Researcher: The target is an oxidoreductase FAD/NAD(P)-binding domain-containing protein: MWAEGPYGALTAQRRSRGKVLLVAGGVGITPMRALFETLPGASGDITLLYRANTTQDLALWGELAKIAEERGARLMYAVNSPDGERPDISAESLQRKIPDVDRHDVFMCGPPGFAQSVYEALRGAGVPARRIHHESFEM

The starting binder is a nanobody, numbered sequentially rather than by an antibody scheme: EVQLVESGGGLVQPGGSLTLSCAASGFSLKDSPMAWYRQAPGKKRELVAFIIGEDNKNYMDSVKGRFTISRDNAKNSVYLQMNSLRAEDTAVYYCAANNEEGEEVSWGQGTLVTVSS

A model of the two together, with the target as the first chain:
């Protein structure tokens, strides 16, 4: 049973910011799926970027696509090219693919190298460090 | 730009078979994840089957062994072969895919399957 007090303030803060970007790589998809399903948000507020080495590694895609449709959320993926080159997750690419990316609160979970690269790209795209959460968290 | 069109729905008797098709335009299906979903009246939409690439297939328990998902990249299409149909398979069936850039999920309009005597 939740009272309105502290939880109301947290919920209002999320609503007033409007946009959330979830970034998942490897086993980090599991906690990010939980957030993708449960975070408060209106249609258009939540985006999930699902990073994997190949499309064959997108095992949760079907469940995530259903969640995205039900919530009006956006599901994106990024995989290596056929010759093994990493996807373009630069500041410019993020700005082009995610409108107003600099206004998102970002939660990410994944391998350290990927997480660091995404962090640097988000900073280059104008996301303040205080809005980028790249550690595990619980819901 | 990206468009998915389902076809092949209809009325069939219990024990019968149907093949659903999902044709894509505006992107190549070759590397895109694709799935079939269904929604019975008054029920939530549920994942029926998905395919990633050519060989990575998964099915909900109640259709396993009866339904087969496949793709034909030359026709830019995905199929759902439905055998041994039961009344509980009655639903509107939808397909969905990400575009080949992985930026957005697109859904078809649905095709109605009715299993009735």

How does it sit?

Modeller: Every structure and binding effect here is computed, not measured. The binder's CDR3 lies along a target strand, with Asn98 hydrogen-bonding to target Trp61 and the Leu75 backbone, and Gly102 pairing backbones with target Tyr77. Pro33 in CDR1 rests against target Trp61 and Tyr77, Ile52 in CDR2 meets target Gln56 and Leu58, and framework residues cover a target helix.

Researcher: Would a design with p.Asn98His, p.Glu100Gln and p.Gly102Val outcompete the start?

Modeller: No, it is predicted to lose badly. No reliable pose emerges. Disturbing the strand bonds of binder Asn98 and Gly102 may be responsible, but the edits cannot be separated.

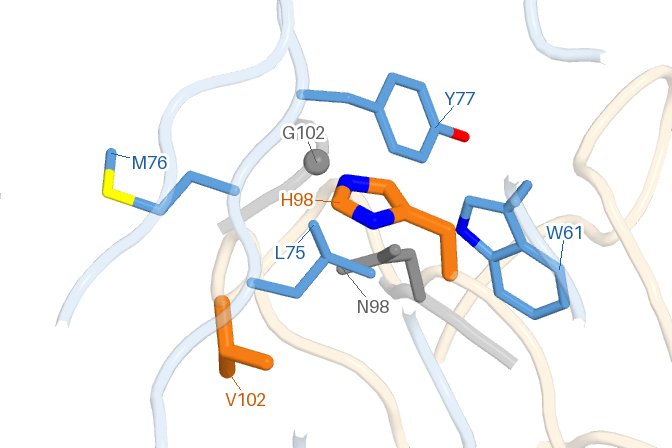
Edits p.Asn98His and p.Gly102Val near target Trp61 and Tyr77, with old side chains gray, new ones orange and target residues blue. In every panel, a dashed line is a polar contact in that particular model; the text goes by what most predictions agree on, which may be fewer bonds.

Researcher: After p.Asn98Leu, p.Asn99Ile and p.Glu103Met, does it bind more or less avidly?

Modeller: Far less, by prediction, with no settled placement. Three polar CDR3 residues turn hydrophobic, and leucine cannot make Asn98's side-chain hydrogen bonds.

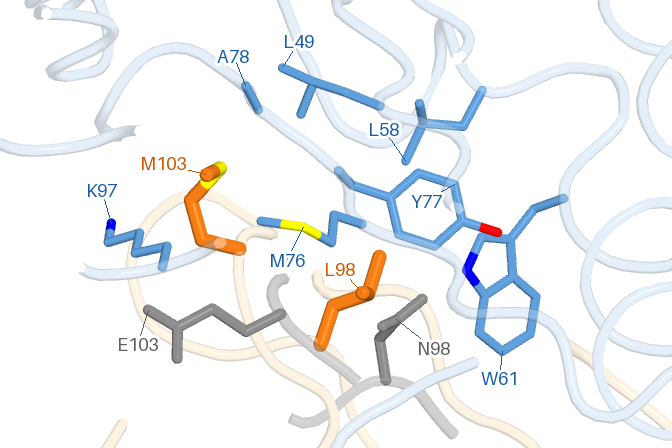
Edits p.Glu103Met and p.Asn98Leu near target Trp61, Tyr77 and Lys97.

Researcher: Up, down or flat after p.Asp31Glu, p.Gly102Ser and p.Glu104Met?

Modeller: Predicted binding is sharply down, and the pose uncertain. Binder Asp31 and Gly102 originally bond through their backbones to target Thr55 and Tyr77, so altered loop shape is a possible cause.

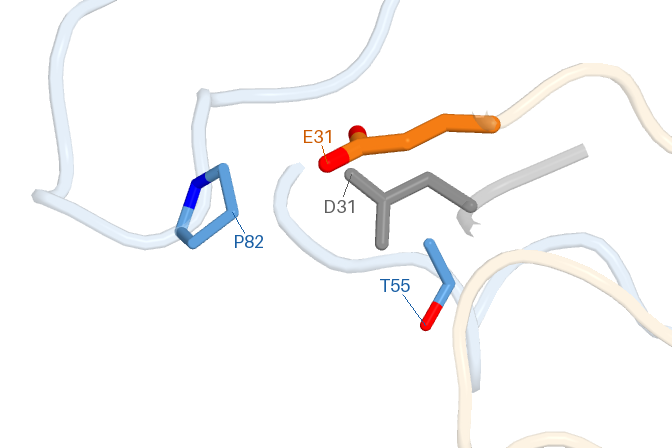
Edit p.Asp31Glu near target Thr55 and Pro82.

Researcher: Are p.Ser32Leu, p.Pro33Leu and p.Gly102Phe predicted to strengthen or weaken binding?

Modeller: To weaken it greatly. All three add bulk around target Tyr77, perhaps crowding it, though there is no dependable pose to check.

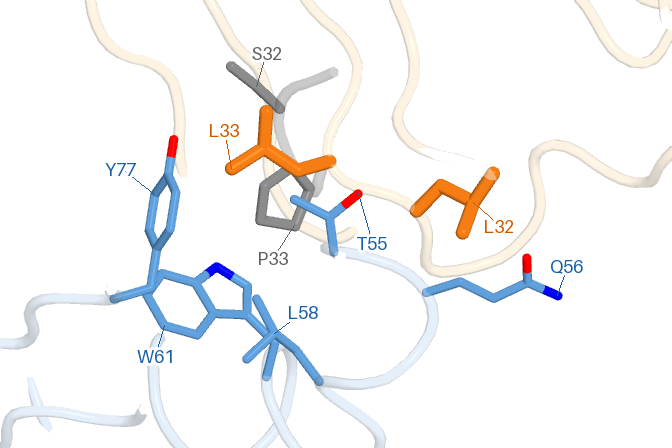
Edits p.Pro33Leu and p.Ser32Leu near target Trp61 and Tyr77.

Researcher: What do p.Asp31Trp, p.Ile52Thr and p.Gly102Tyr do to binding?

Modeller: They weaken modelled binding severely, leaving the placement unresolved. Large aromatics replace two binder residues that bond through their backbones, while threonine offers target Leu58 less hydrophobic surface. Any of these could matter.

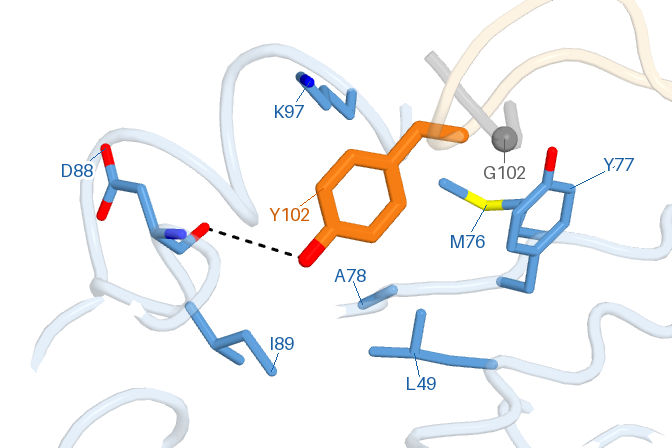
Edit p.Gly102Tyr near target Met76, Tyr77 and Lys97.

Researcher: Would p.Glu103Gly alone outcompete the start?

Modeller: No, it is expected to lose. This CDR3 position gives up its backbone bond to target Arg74 and its contact with Lys97. Binder Glu104 gains a salt bridge to Arg74, but Gly102 unpairs from target Tyr77, possibly because the loop loosens.

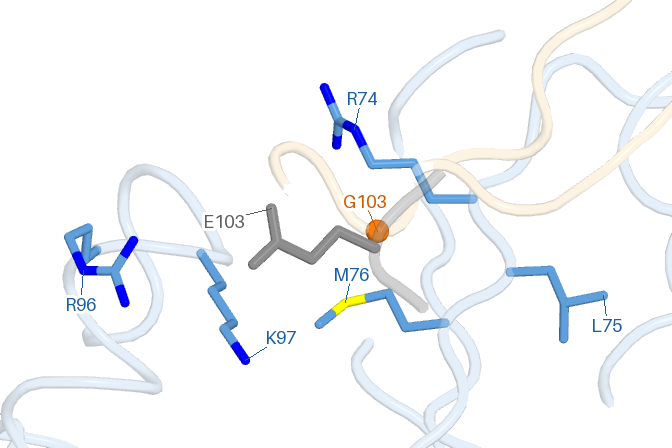
Edit p.Glu103Gly near target Arg74, Met76 and Lys97.

Researcher: More or less avid after p.Asn56Tyr, p.Asn98Ile and p.Gly102His?

Modeller: Much less, in the prediction, and without a credible pose. Asn56 in CDR2 only grazes the target to begin with, so I suspect the two strand-binding CDR3 positions.

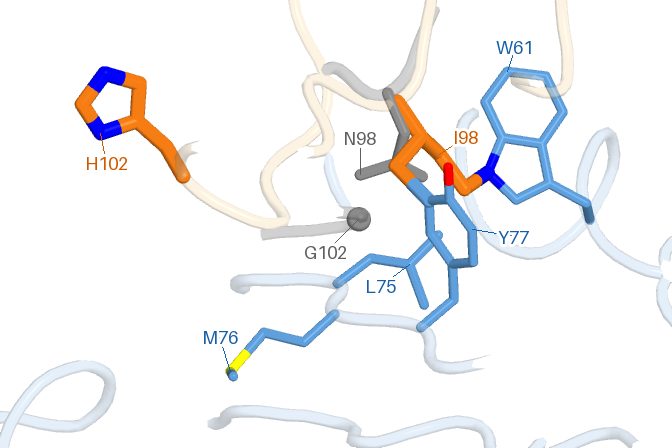
Edits p.Asn98Ile and p.Gly102His near target Trp61, Leu75 and Tyr77.

Researcher: Up, down or flat with only p.Pro33Ile?

Modeller: Far down, as computed, so the start remains the current lead. No trustworthy pose forms, and the contacts cannot explain why replacing proline against target Trp61 and Tyr77 costs so much.

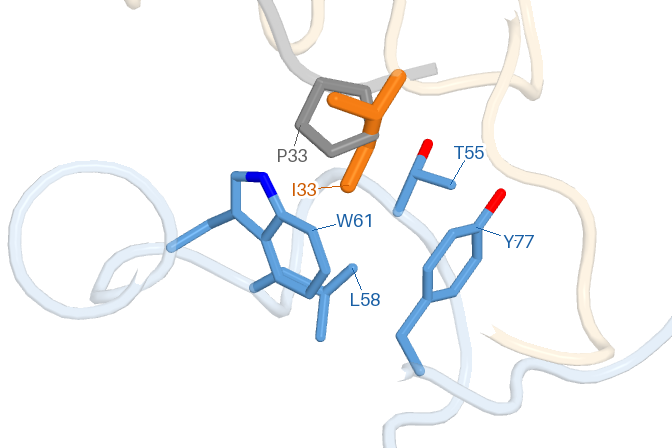
Edit p.Pro33Ile near target Trp61 and Tyr77.

Researcher: Is combining p.Pro33Ile, p.Glu100Gln and p.Glu103Gly predicted to strengthen or weaken binding?

Modeller: To strengthen it, and this becomes the current lead. The pose shifts. Where binder Glu100 only brushes target Tyr77, neutral Gln100 lies against Tyr77 and Ala78, hydrogen-bonds to the Val79 backbone, and bonds to Lys97 through its own backbone. Binder Ile33 covers target Trp61 and Tyr77, although Asn98 loses its bond to Trp61. Two of these edits lose individually, so Gln100 may be decisive, or the three may depend on each other.

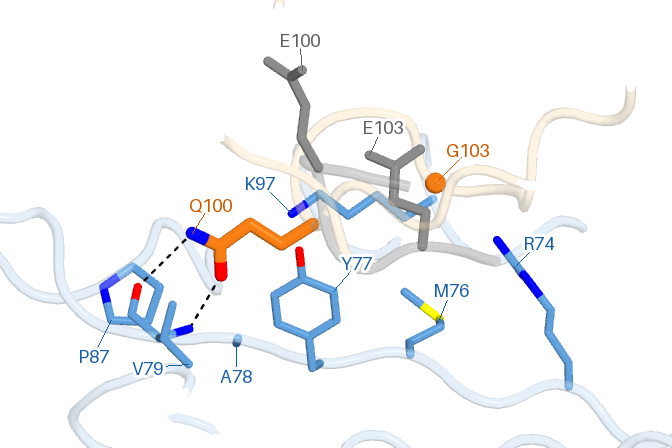
Edits p.Glu103Gly and p.Glu100Gln near target Arg74, Tyr77, Val79 and Lys97.

Researcher: What do p.Ile33Val and p.Asn98Tyr do to that lead?

Modeller: They weaken predicted binding. Both positions still contact target Trp61 and Tyr77, but binder Tyr98 lacks the hydrogen bond to the target's Leu75 backbone. That is a plausible cause, though the smaller valine may contribute.

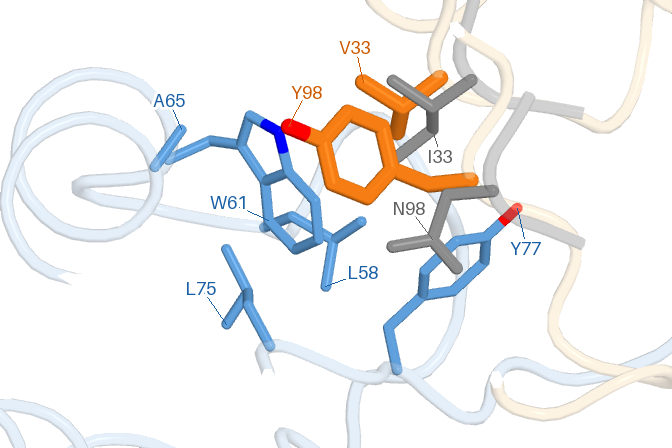
Edits p.Asn98Tyr and p.Ile33Val near target Trp61, Leu75 and Tyr77.

Researcher: Would p.Asn99Pro with p.Val105Leu outcompete the current lead?

Modeller: No, it is predicted to lose heavily. Neither position has much target contact, yet binder Asn98 loses its bond to target Leu75, and Gln100 lets go of target Ala78 and Lys97. Proline's constrained backbone may distort CDR3.

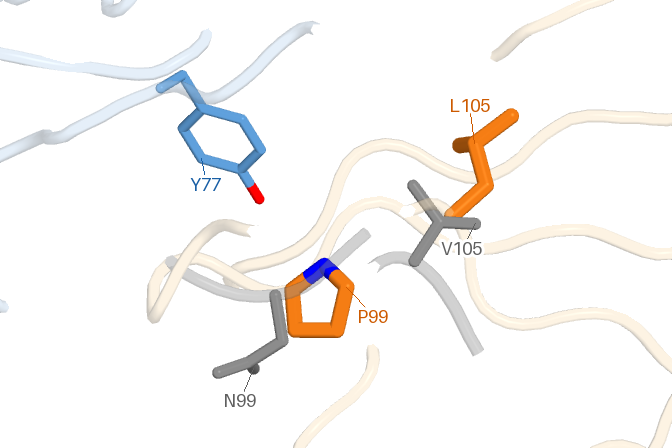
Edits p.Asn99Pro and p.Val105Leu with target Tyr77.

Researcher: More or less avid after p.Asn98Leu and p.Gly103Glu?

Modeller: Far less, as modelled, with no convincing pose. Leucine again removes the amide that bonds to target Leu75, but the restored glutamate could share the blame.

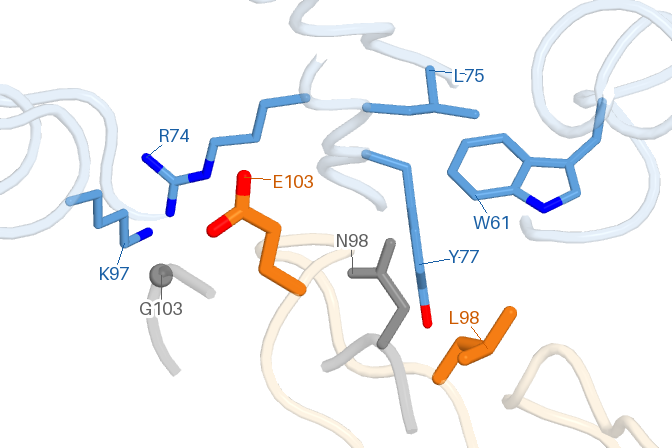
Edits p.Asn98Leu and p.Gly103Glu near target Trp61, Arg74 and Leu75.

Researcher: Up, down or flat after p.Asn56Leu, p.Asn99Trp and p.Glu104Asn?

Modeller: Steeply down, by prediction. Binder positions 56 and 104 lose only glancing contacts, and Trp99 skims target Tyr77 as asparagine does. The contacts do not explain so large a drop.

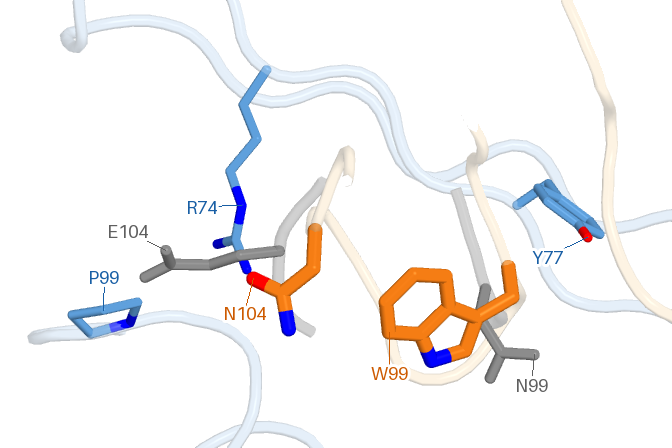
Edits p.Glu104Asn and p.Asn99Trp with target Arg74, Tyr77 and Pro99.

Researcher: Is p.Gly103Ala predicted to strengthen or weaken binding?

Modeller: To strengthen it, so it joins the current lead. In place of glycine's backbone bond to target Arg74, alanine nestles against Arg74 and Met76 and pairs backbones with Lys97. Its methyl probably fills a little space and steadies the loop.

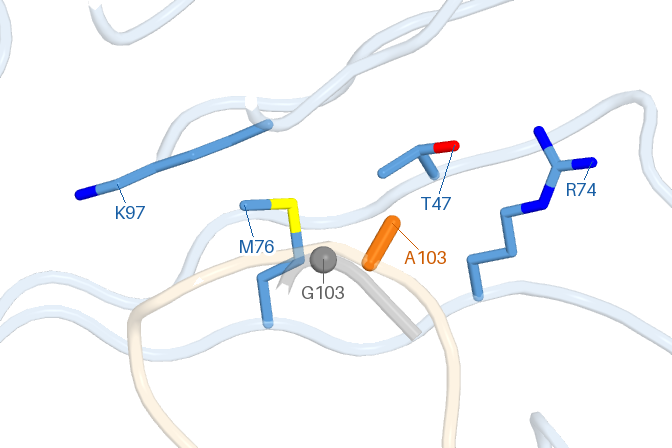
Edit p.Gly103Ala near target Arg74, Met76 and Lys97, with the old binder laid onto the new pose.

Researcher: What does p.Ala103Asp do?

Modeller: It greatly weakens computed binding. Aspartate gains a salt bridge to target Arg74 but forfeits alanine's packing and its bond to Lys97. Matching charges apparently cannot replace that close fit.

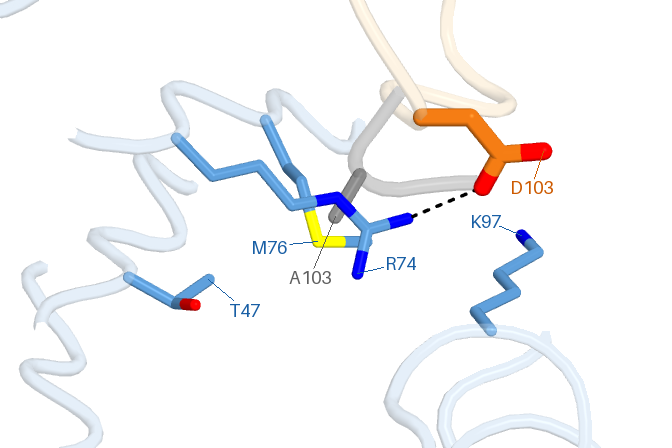
Edit p.Ala103Asp near target Arg74, Met76 and Lys97.

Researcher: Would p.Ile52Leu with p.Gly102Ala outcompete the current lead?

Modeller: Yes, it is predicted to, and both edits are kept. Binder Leu52 stays on target Trp61, while its CDR2 neighbours Gly53 and Asn56 gain hydrogen bonds to target Thr55 and Gln56. Binder Ala102 makes only faint contact, Ala103 loses its packing, and Asp31 loses a backbone bond to target Tyr77. A better-seated CDR2 may outweigh those losses, but neither edit is isolated.

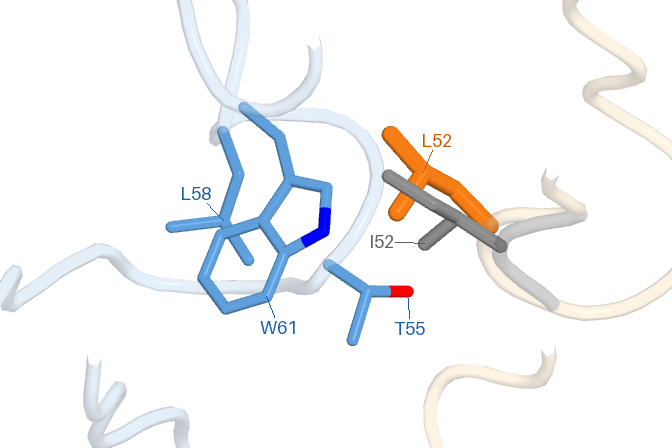
Edit p.Ile52Leu near target Thr55, Leu58 and Trp61.

Researcher: Which design is best overall?

Modeller: That one, predicted to bind far better than the start. It carries p.Pro33Ile, p.Ile52Leu, p.Glu100Gln, p.Gly102Ala and p.Glu103Ala: EVQLVESGGGLVQPGGSLTLSCAASGFSLKDSIMAWYRQAPGKKRELVAFILGEDNKNYMDSVKGRFTISRDNAKNSVYLQMNSLRAEDTAVYYCAANNQEAAEVSWGQGTLVTVSS

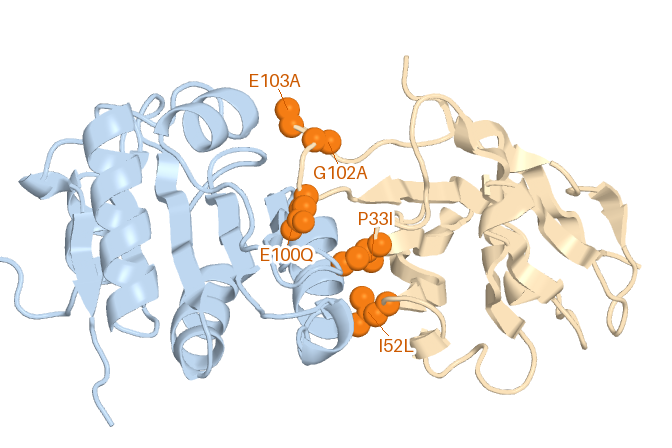
The final complex, with the target pale blue, the binder pale orange and side chains that differ from the start as orange spheres.

Researcher: What does this target want from a binder?

Modeller: The predictions favor hydrophobic cover for target Trp61, from binder Ile33, Phe50 and Leu52, and neutral amides at binder 98 and 100 that lie against target Tyr77 and bond to the backbone at Leu75 and Val79. They favor small residues at binder 102 and 103, with alanine at both in the best design. Salt bridges complete the interface, from binder Arg45 to target Glu69 and from binder Glu101 to target Arg96 and Lys97.

They disfavor aspartate at binder 103. Every design that replaces Asn98 or Asn99, or puts anything larger than alanine at 102, also loses, though always alongside other edits. Context matters too: the predictions favor Ile33 together with the CDR3 changes, but not on its own.